# Single substitutions in a nanobody against an AraC effector-binding domain

Target, an AraC effector-binding domain-containing protein from the Terrabacteria group: MQKPEILLLDDIQLVGREYRTTLDNDQYFQDIPRFYNDFGANEHYLHIPNRAKPDLAYGVACHFADDESFSFLIGEEVSSVDPEPVEGLVPFVVPGGKYAMFKVGPLDEAQDVRRYIYGTWLPHSHYERREGPDFEVTDVCHNYFSSGVHVIIYIPLQ

Starting design, a nanobody (VHH) of 119 residues: QVQLVESGGGLVQAGGSLRLSCAASGIINSIIVMGWYRQAPGKERELVAGIFTDDGETYYADSVKGRFTISRDNAKNTVYLQMNSLKPEDTAVYYCAALLGYYGPRQYWGQGTQVTVSS

Predicted complex (target, then binder):
């Protein structure tokens, strides 16, 4: 696994569809791919107003509850949030701050990269995870990332 | 919520051994790693050892490799740290930790148990 880059990010304003899942019995492993398929196949991204970077999809783990349920929000960055709601879409701000950035290549499985991040890299680093959302960014049409990079995973750091 | 309870700390002479235990309770199905950290006075908390709950793969800080062994009792959701060939430098409060999930993981900590190694 490559070492991450450490970055300072500004707030990122998203609009997307919020899906609900759980850590219990690793249900989220099955659910999250289904959420992406729903978002893409049903073209929910087309209803996002003011898309700043079309086809750059964010997946954000957020709104964790005490029973270990949580939301996975799939959306895109917007240049502004319209005051009128769009059915099924919600705004979300990814907080600015320090992040570790992990590039996922075409030969990597995102689950294996996350196992490395949390089981190996983070424990051996001098960093602690900051409260806030993990997120991942998918370059759906290969318009933004370098050749061979499909997904980037961002982990909030103190 | 996960609760972690450590035991087994104490005073031991250099070269001696101790075995720490950590029992996990609560919503434990989602634990992906259990492990041990330690913090000496005036120092930052540091990794000691970890064990993955799915396949039992282990990892260790360089300072303890060959001397410490982490293991897990699958039936009891308990992890152990066998500490051999103890050195005064191992003196610290040892904390059990549990990491839940691969997305936005929740980290839980025990209260800590003191290990003191006399010269």
């Amino acid at each position: 696994m490559q070492k991450p880059e450490i970055l300072l990010l500004d707030d990122i304003q998203l609009v997307g569809r919020e899906y609900r899942t759980t850590l219990d019995n690793d249900q989220y492993f099955q659910d999250i791919p289904r959420f992406y398929n729903d978002f893409g196949a049903n073209e929910h991204y087309l209803h996002i107003p003011n898309r700043a970077k079309p086809d750059l999809a964010y997946g954000v783990a957020c709104h964790f509850a005490d029973d270990e349920s949580f939301s996975f929000l799939i959306g895109e960055e917007v240049s502004s949030v319209d005051p009128e709601p769009v059915e099924g879409l919600v705004p979300f701000v990814v907080p600015g701050g320090k992040y570790a950035m992990f590039k996922v290549g075409p030969l990597d499985e995102a689950q294996d990269v996350r196992r490395y991040i949390y089981g190996t890299w983070l424990p051996h680093s001098h960093y602690e995870r900051r409260e806030g959302p993990d997120f991942e960014v998918t370059d759906v049409c290969h318009n933004y990332f370098s050749s061979g990079v499909h997904v980037i995973i961002y982990i909030p750091l103190q | 919520q996960v609760q972690l309870v450590e035991s087994g700390g104490g005073l031991v002479q250099a070269g001696g051994s101790l075995r720490l235990s950590c029992a996990a309770s609560g919503i434990i199905n989602s634990i992906i790693v259990m492990g041990w950290y330690r913090q000496a006075p005036g120092k930052e908390r540091e990794l000691v050892a970890g064990i993955f709950t799915d396949d039992g793969e282990t990892y260790y800080a360089d300072s303890v490799k060959g001397r410490f062994t982490i293991s897990r009792d699958n039936a009891k959701n308990t992890v152990y740290l066998q500490m051999n060939s103890l050195k005064p430098e191992d003196t610290a409060v040892y904390y059990c930790a549990a990491l839940l999930g691969y997305y936005g993981p929740r980290q839980y900590w025990g209260q800590g148990t003191q290990v003191t190694v006399s010269s």

The site combines helices, strands and loops of the target. It includes a hydrophobic patch around Tyr28, Ile32, Phe70 and Phe72, an acidic loop from Asp66 to Glu68, and a helical face running from Arg114 to His124. The nanobody meets it with all three complementarity-determining regions (CDRs) and a few framework residues. Numbering is sequential along each chain and follows no antibody scheme.

All structures and outcomes are computed predictions, untested by experiment. Each design carries one substitution and is compared with the reference, the best design up to that point.

## Leucine 99 to lysine

Following the substitution of leucine 99 to lysine in CDR3, predicted binding is greatly enhanced. Both side chains pack against target Tyr118. Lysine may suit this position because its aliphatic stem can lie along the ring while its charged tip stays solvated.

The interface also shifts elsewhere. Binder Tyr60, Leu100 and Tyr102 gain contacts with target His124, Leu23 and Gln111, respectively, while binder Gln1, Ile27 and Ser30 lose contacts with target Asp66, Asp67 and Leu23. The local contact alone does not explain so large a gain. This design becomes the reference.

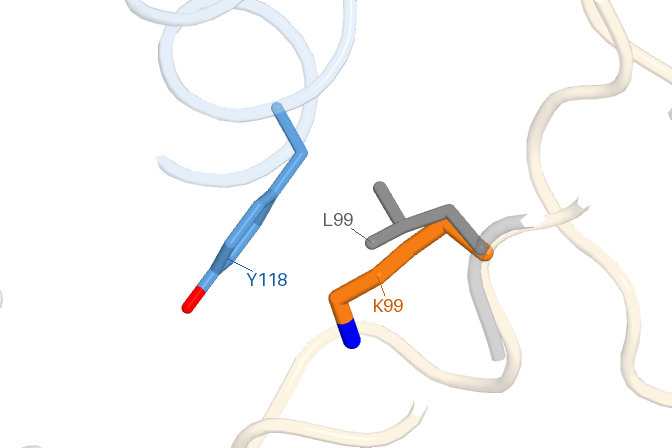
Leucine 99 to lysine beside target Tyr118, with the old side chain in gray, the new one in orange and target residues in blue. These views use one predicted model apiece and draw its polar contacts as dashes; only those that persist from model to model count as bonds in the text.

## Asparagine 29 to threonine

For asparagine 29 to threonine in CDR1, the model expects binding to hold. Asparagine rests against target Asn25 and hydrogen bonds to its backbone and side chain. Threonine gives up the packing but keeps the hydrogen bonding, which appears sufficient. The reference retains Asn29.

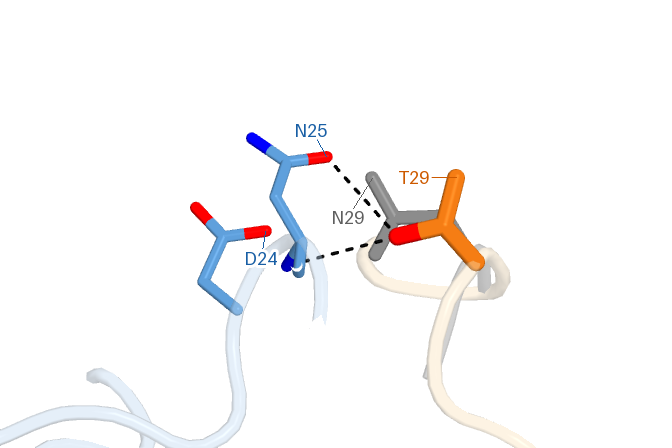
Asparagine 29 to threonine, with target Asp24 and Asn25.

## Glycine 104 to glutamine

With glycine 104 changed to glutamine, the nanobody is predicted to bind far more weakly than the reference. The backbone of this CDR3 glycine hydrogen bonds to target Arg129 and Asp134, and the variant cannot be placed reliably on the target. A side chain here may obstruct the close approach those bonds require. Gly104 stays.

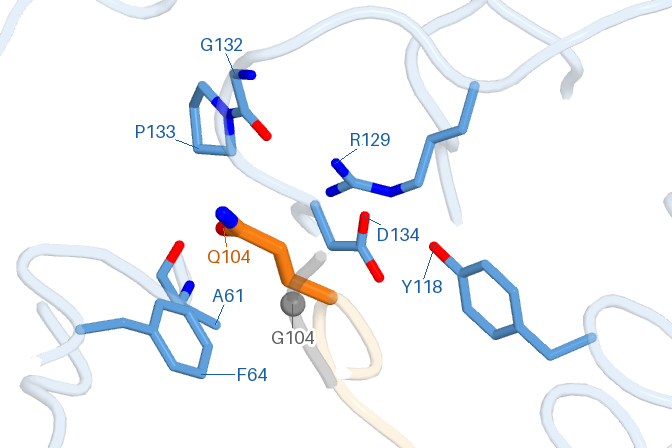
Glycine 104 to glutamine, among target residues including Phe64, Tyr118, Arg129 and Asp134.

## Glycine 104 to aspartate

The glycine 104 to aspartate variant probably binds the target much worse. Again the model finds no dependable arrangement for the complex. Aspartate could in principle pair with target Arg129, but it also brings a negative charge near target Asp134. Since neutral glutamine fares similarly, the loss of glycine's small size or backbone freedom is a likelier cause than charge.

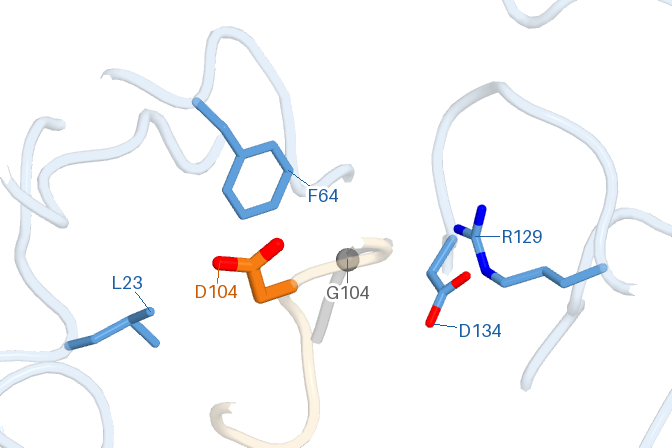
Glycine 104 to aspartate, with target Leu23, Phe64, Arg129 and Asp134.

## Glycine 104 to phenylalanine

Changing glycine 104 to phenylalanine sharply reduces predicted binding. The ring packs against target Phe64, Arg129 and Gly132, but glycine's backbone hydrogen bonds disappear. In CDR1, binder Ser30 gains contact with target Leu23 while losing its bonds to the backbone of Asn25 and Asp26, and binder Ile27 leaves target Asp24. The added packing apparently cannot offset these losses, and the reference is unchanged.

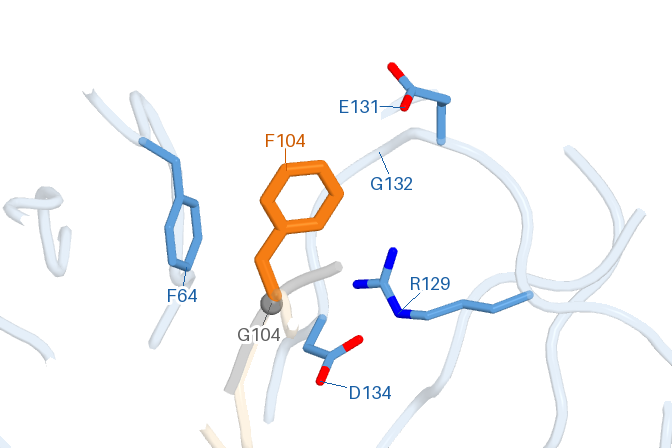
Glycine 104 to phenylalanine, with target Phe64, Arg129, Glu131, Gly132 and Asp134.

## Tyrosine 108 to lysine

For tyrosine 108 to lysine in CDR3, binding is expected to fall steeply. Tyrosine hydrogen bonds to target Glu68, whereas lysine makes no lasting contact with the target despite its complementary charge. Binder Gln1 also loses its bond to Glu68, and binder Ser30 turns from the backbone of target Leu23 and Asn25 to bond with that glutamate. The rigid ring probably positions a hydrogen bond donor in a way that flexible lysine does not. Tyr108 is retained.

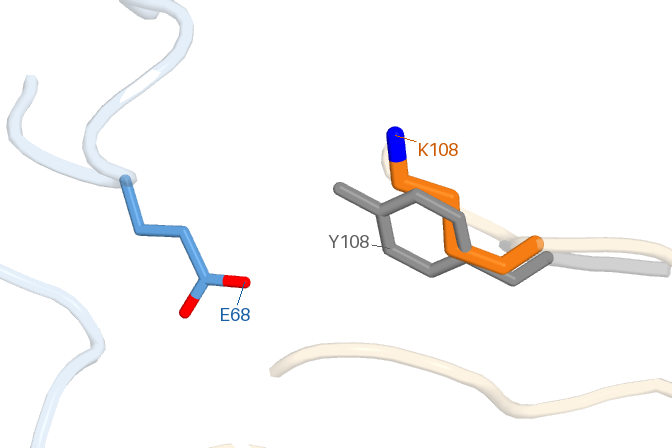
Tyrosine 108 to lysine, with target Glu68.

## Asparagine 29 to tyrosine

The design carrying asparagine 29 to tyrosine binds far more weakly than the reference in the model. The ring only grazes target Asn25 and Asp26, and asparagine's hydrogen bonds to Asn25 are gone. Farther away, binder Tyr60 and Tyr103 lose bonds to target His124 and Glu136. Tyrosine probably holds its hydroxyl too far out to replace a short polar side chain, so Asn29 remains.

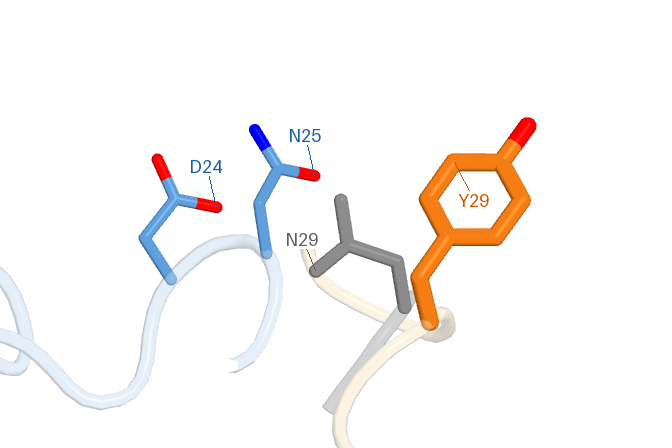
Asparagine 29 to tyrosine, with target Asp24 and Asn25.

## Asparagine 29 to serine

The asparagine 29 to serine variant is predicted to bind about as well as the reference. Serine preserves the hydrogen bonding to target Asn25 and adds a bond to Asp24. Binder Ile27 gains contact with target Asp67, while binder Tyr60 loses its bond to target His124. Together, the variants at position 29 suggest that a small polar residue able to bond with Asn25 is enough. Serine is not carried forward.

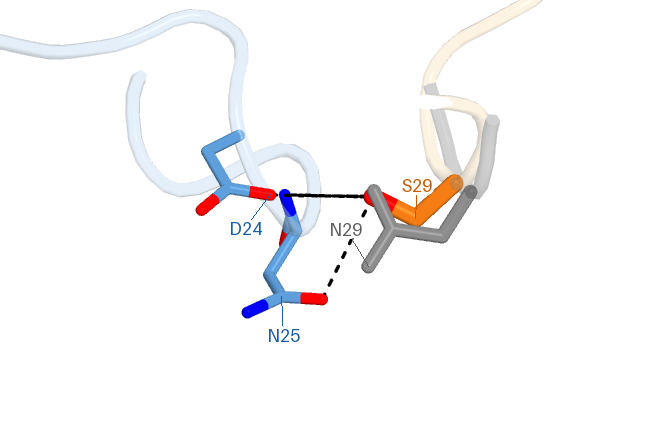
Asparagine 29 to serine, with target Asp24 and Asn25.

## Isoleucine 27 to glutamine

Following the substitution of isoleucine 27 to glutamine in CDR1, modelled binding is enhanced. Isoleucine lies against target Asp24 and Glu68, an acidic setting for a hydrocarbon side chain. Glutamine instead hydrogen bonds to the backbone of target Asp67, and its amide plausibly suits this polar surface better. Binder Ser30 regains packing with target Leu23, while binder Leu100 loses it and binder Tyr103 loses its bond to target Glu136. The design with Gln27 and Lys99 becomes the reference.

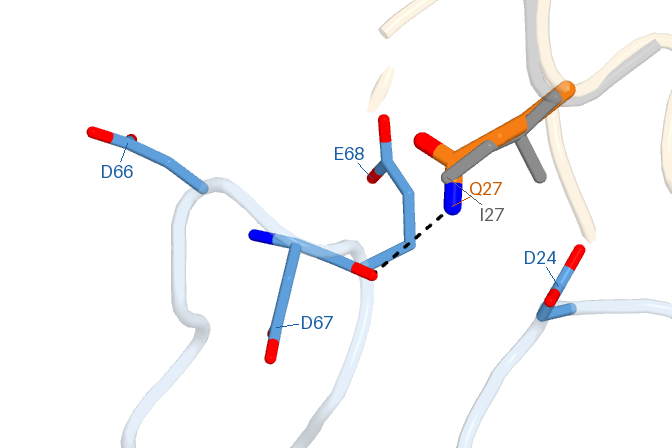
Isoleucine 27 to glutamine, with target Asp24, Asp66, Asp67 and Glu68.

## Proline 105 to threonine

For proline 105 to threonine in CDR3, the model expects a large fall in binding. Proline packs against target Phe64 and Arg129, while threonine keeps only the Arg129 contact. Binder Tyr103 recovers its bond to target Glu136, apparently without compensating. Proline likely provides both a nonpolar surface for Phe64 and a restraint on the loop next to binder Gly104. It stays in the reference.

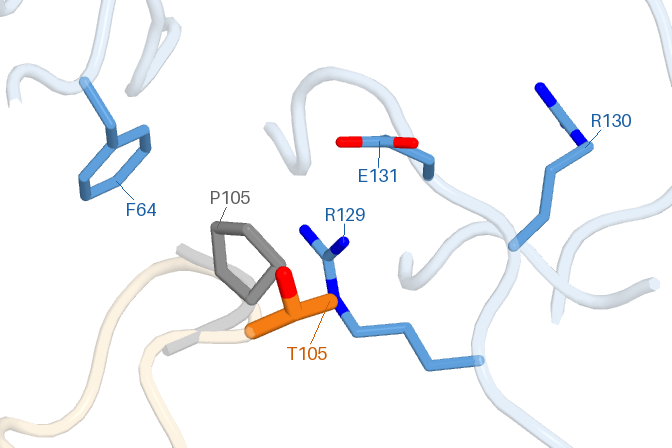
Proline 105 to threonine, with target Phe64, Arg129, Arg130 and Glu131.

## Leucine 100 to valine

With leucine 100 changed to valine in CDR3, the nanobody is predicted to bind far more weakly. Leucine packs against target Glu68, whereas the shorter valine contacts target Leu23. Binder Gln27 loses its bond to target Asp67 and binder Arg106 no longer packs against Glu68, although the bond from binder Tyr103 to target Glu136 returns. Leucine's reach may help organize several contacts around the acidic loop, and it is retained.

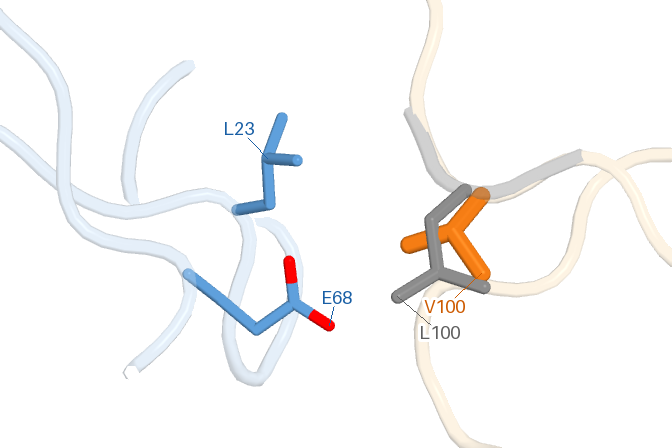
Leucine 100 to valine, with target Leu23 and Glu68.

## Phenylalanine 52 to tyrosine

The phenylalanine 52 to tyrosine variant probably binds the target better. This CDR2 ring packs against target Arg115 and Gly119 in both designs. The added hydroxyl hydrogen bonds to the side chain of target Thr120 and to the backbone of Arg115 and Thr120, and binder Val33 gains contact with Gly119. The benefit likely comes from reaching available polar partners without disturbing the ring's packing. Tyr52 joins Gln27 and Lys99 in the reference.

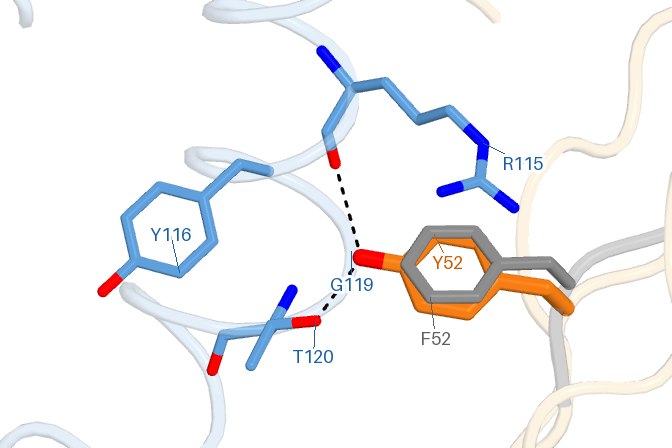
Phenylalanine 52 to tyrosine, with target Arg115, Tyr116, Gly119 and Thr120.

## Tyrosine 103 to leucine

Replacing tyrosine 103 with leucine in CDR3 leaves predicted binding essentially unaltered. Tyrosine sits against target Tyr28, Ile32, Ala61, Phe70, Phe72 and Arg114. Leucine keeps Tyr28, Phe70 and Arg114, loses the others and picks up Phe64. Among the changes nearby, binder Tyr102 loses its contact with target Gln111 and its backbone bond to Arg114, while binder Arg106 gains contact with target Leu23. The patch appears to accept aliphatic as well as aromatic bulk. The reference keeps Tyr103.

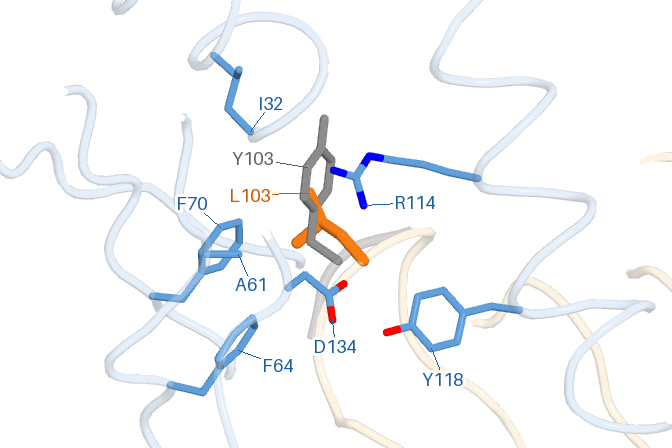
Tyrosine 103 to leucine, among target residues including Ile32, Ala61, Phe64, Phe70 and Arg114.

## Arginine 106 to glutamate

For arginine 106 to glutamate in CDR3, binding is expected to drop sharply. Arginine lies against target Glu68, forms a salt bridge with it and hydrogen bonds to the backbone of target Ala65. The variant yields no reliable bound structure. Glutamate cannot reproduce these polar interactions and would be expected to repel the acidic loop. Arg106 stays.

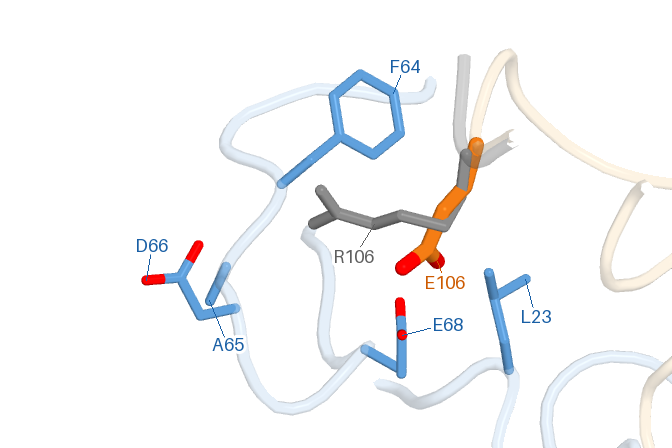
Arginine 106 to glutamate, laid onto the reference's pose, with target Leu23, Phe64, Ala65, Asp66 and Glu68.

## Arginine 106 to valine

The design carrying arginine 106 to valine is predicted to bind far more weakly than the reference. Its position on the target is likewise uncertain. Valine is uncharged, so repulsion cannot account for both results at this position. The shared cause is more likely the loss of arginine's long, positively charged side chain and its bonds to target Ala65 and Glu68. The reference is unchanged.

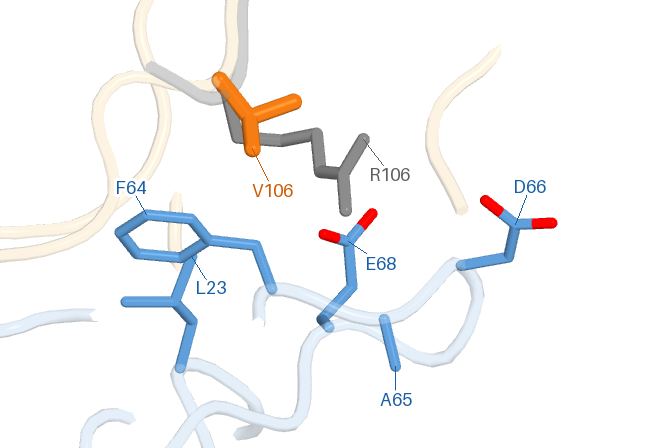
Arginine 106 to valine, laid onto the reference's pose, with target Leu23, Phe64, Ala65, Asp66 and Glu68.

## Proline 105 to threonine with Tyr52 present

The proline 105 to threonine variant, now made in the reference containing Tyr52, probably binds much worse. Threonine contacts target Arg129 and this time also packs against and hydrogen bonds to target Glu131. As before, binder Tyr103 bonds to target Glu136, and the contact with target Phe64 is lost. The extra polar interaction does not appear to replace proline's packing or rigidity, and Pro105 remains.

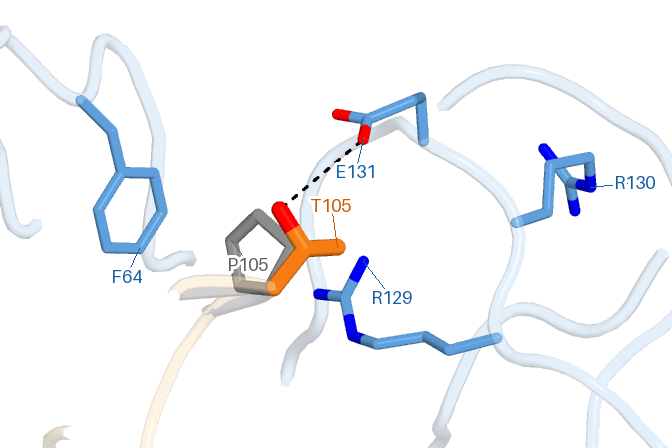
Proline 105 to threonine in the Tyr52 design, with target Phe64, Arg129, Arg130 and Glu131.

## Glycine 104 to leucine

Following the substitution of glycine 104 to leucine, predicted binding is greatly reduced. In the current reference, the glycine backbone hydrogen bonds to target Tyr118 and Asp134. With leucine, the model settles on no trustworthy complex. Polar, acidic, aromatic and aliphatic replacements all fare poorly, suggesting a requirement for glycine's compactness or backbone conformation. Gly104 is kept.

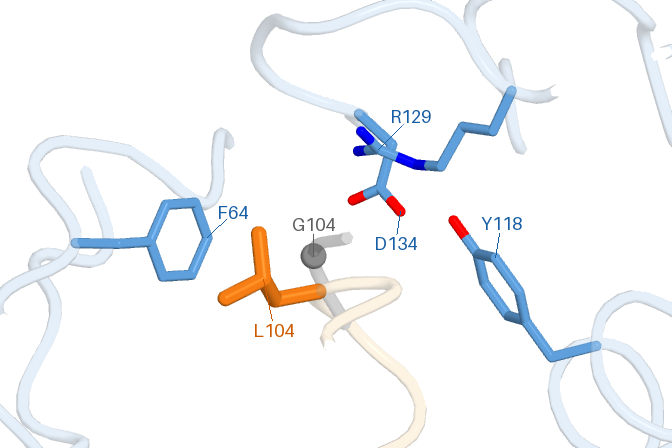
Glycine 104 to leucine, with target Phe64, Tyr118, Arg129 and Asp134.

## Tyrosine 59 to tryptophan

For tyrosine 59 to tryptophan in CDR2, the model expects binding to stay about level. Both residues hydrogen bond to the backbone of target Gly119 and pack against His124. Tryptophan exchanges packing on Gly119 and Thr120 for contact with target Pro123. Its ring nitrogen appears to stand in for the tyrosine hydroxyl, with no net benefit from the larger ring. The reference retains Tyr59.

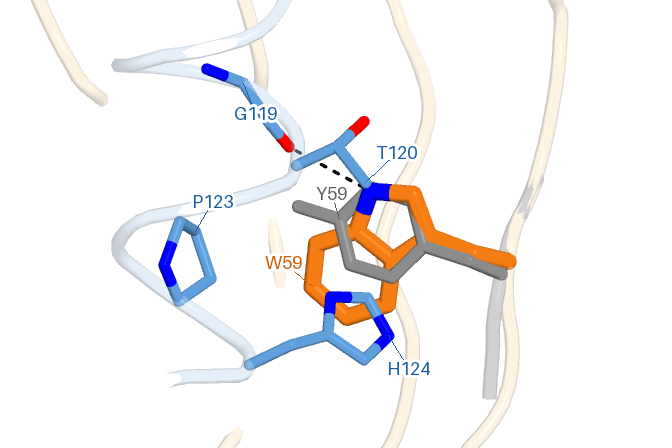
Tyrosine 59 to tryptophan, with target Gly119, Thr120, Pro123 and His124.

## Final design

The best design combines leucine 99 to lysine, isoleucine 27 to glutamine and phenylalanine 52 to tyrosine. It is predicted to bind far better than the starting nanobody, and its interface is modelled with confidence. Gln27 shows no steady target contact in this final model, so its bond to target Asp67 is an uncertain explanation for its benefit.

Final sequence: QVQLVESGGGLVQAGGSLRLSCAASGQINSIIVMGWYRQAPGKERELVAGIYTDDGETYYADSVKGRFTISRDNAKNTVYLQMNSLKPEDTAVYYCAAKLGYYGPRQYWGQGTQVTVSS

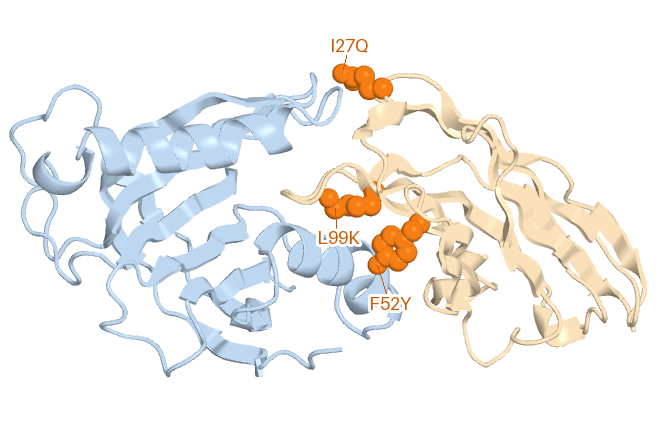
The final complex, with the target in pale blue, the nanobody in pale orange and side chains that differ from the start as orange spheres.

## What the predictions favor

CDR3 carries much of the interface. The predictions favor lysine over leucine at binder position 99, against target Tyr118, and a bulky hydrophobic residue, tyrosine or leucine, at 103. They favor glycine at 104, where the backbone bonds to target Asp134, and proline at 105, against target Phe64. Around target Glu68, the preferred binder residues are Leu100, Arg106 and Tyr108.

On the target's helical face, aromatic residues that also donate a hydrogen bond are favored: tyrosine at binder position 52, and tyrosine or tryptophan at 59. Binder Asp54 and Asp55 form salt bridges with target Arg115, and binder Tyr102 packs against target Phe29, Arg114 and Arg115, but none of these is varied, so their importance is untested. In CDR1, the predictions prefer glutamine to isoleucine at 27 and a small polar residue at 29, facing target Asn25.

They argue against adding a side chain at 104, replacing Arg106, shortening Leu100 to valine, and placing threonine at 105, lysine at 108 or a large ring at 29.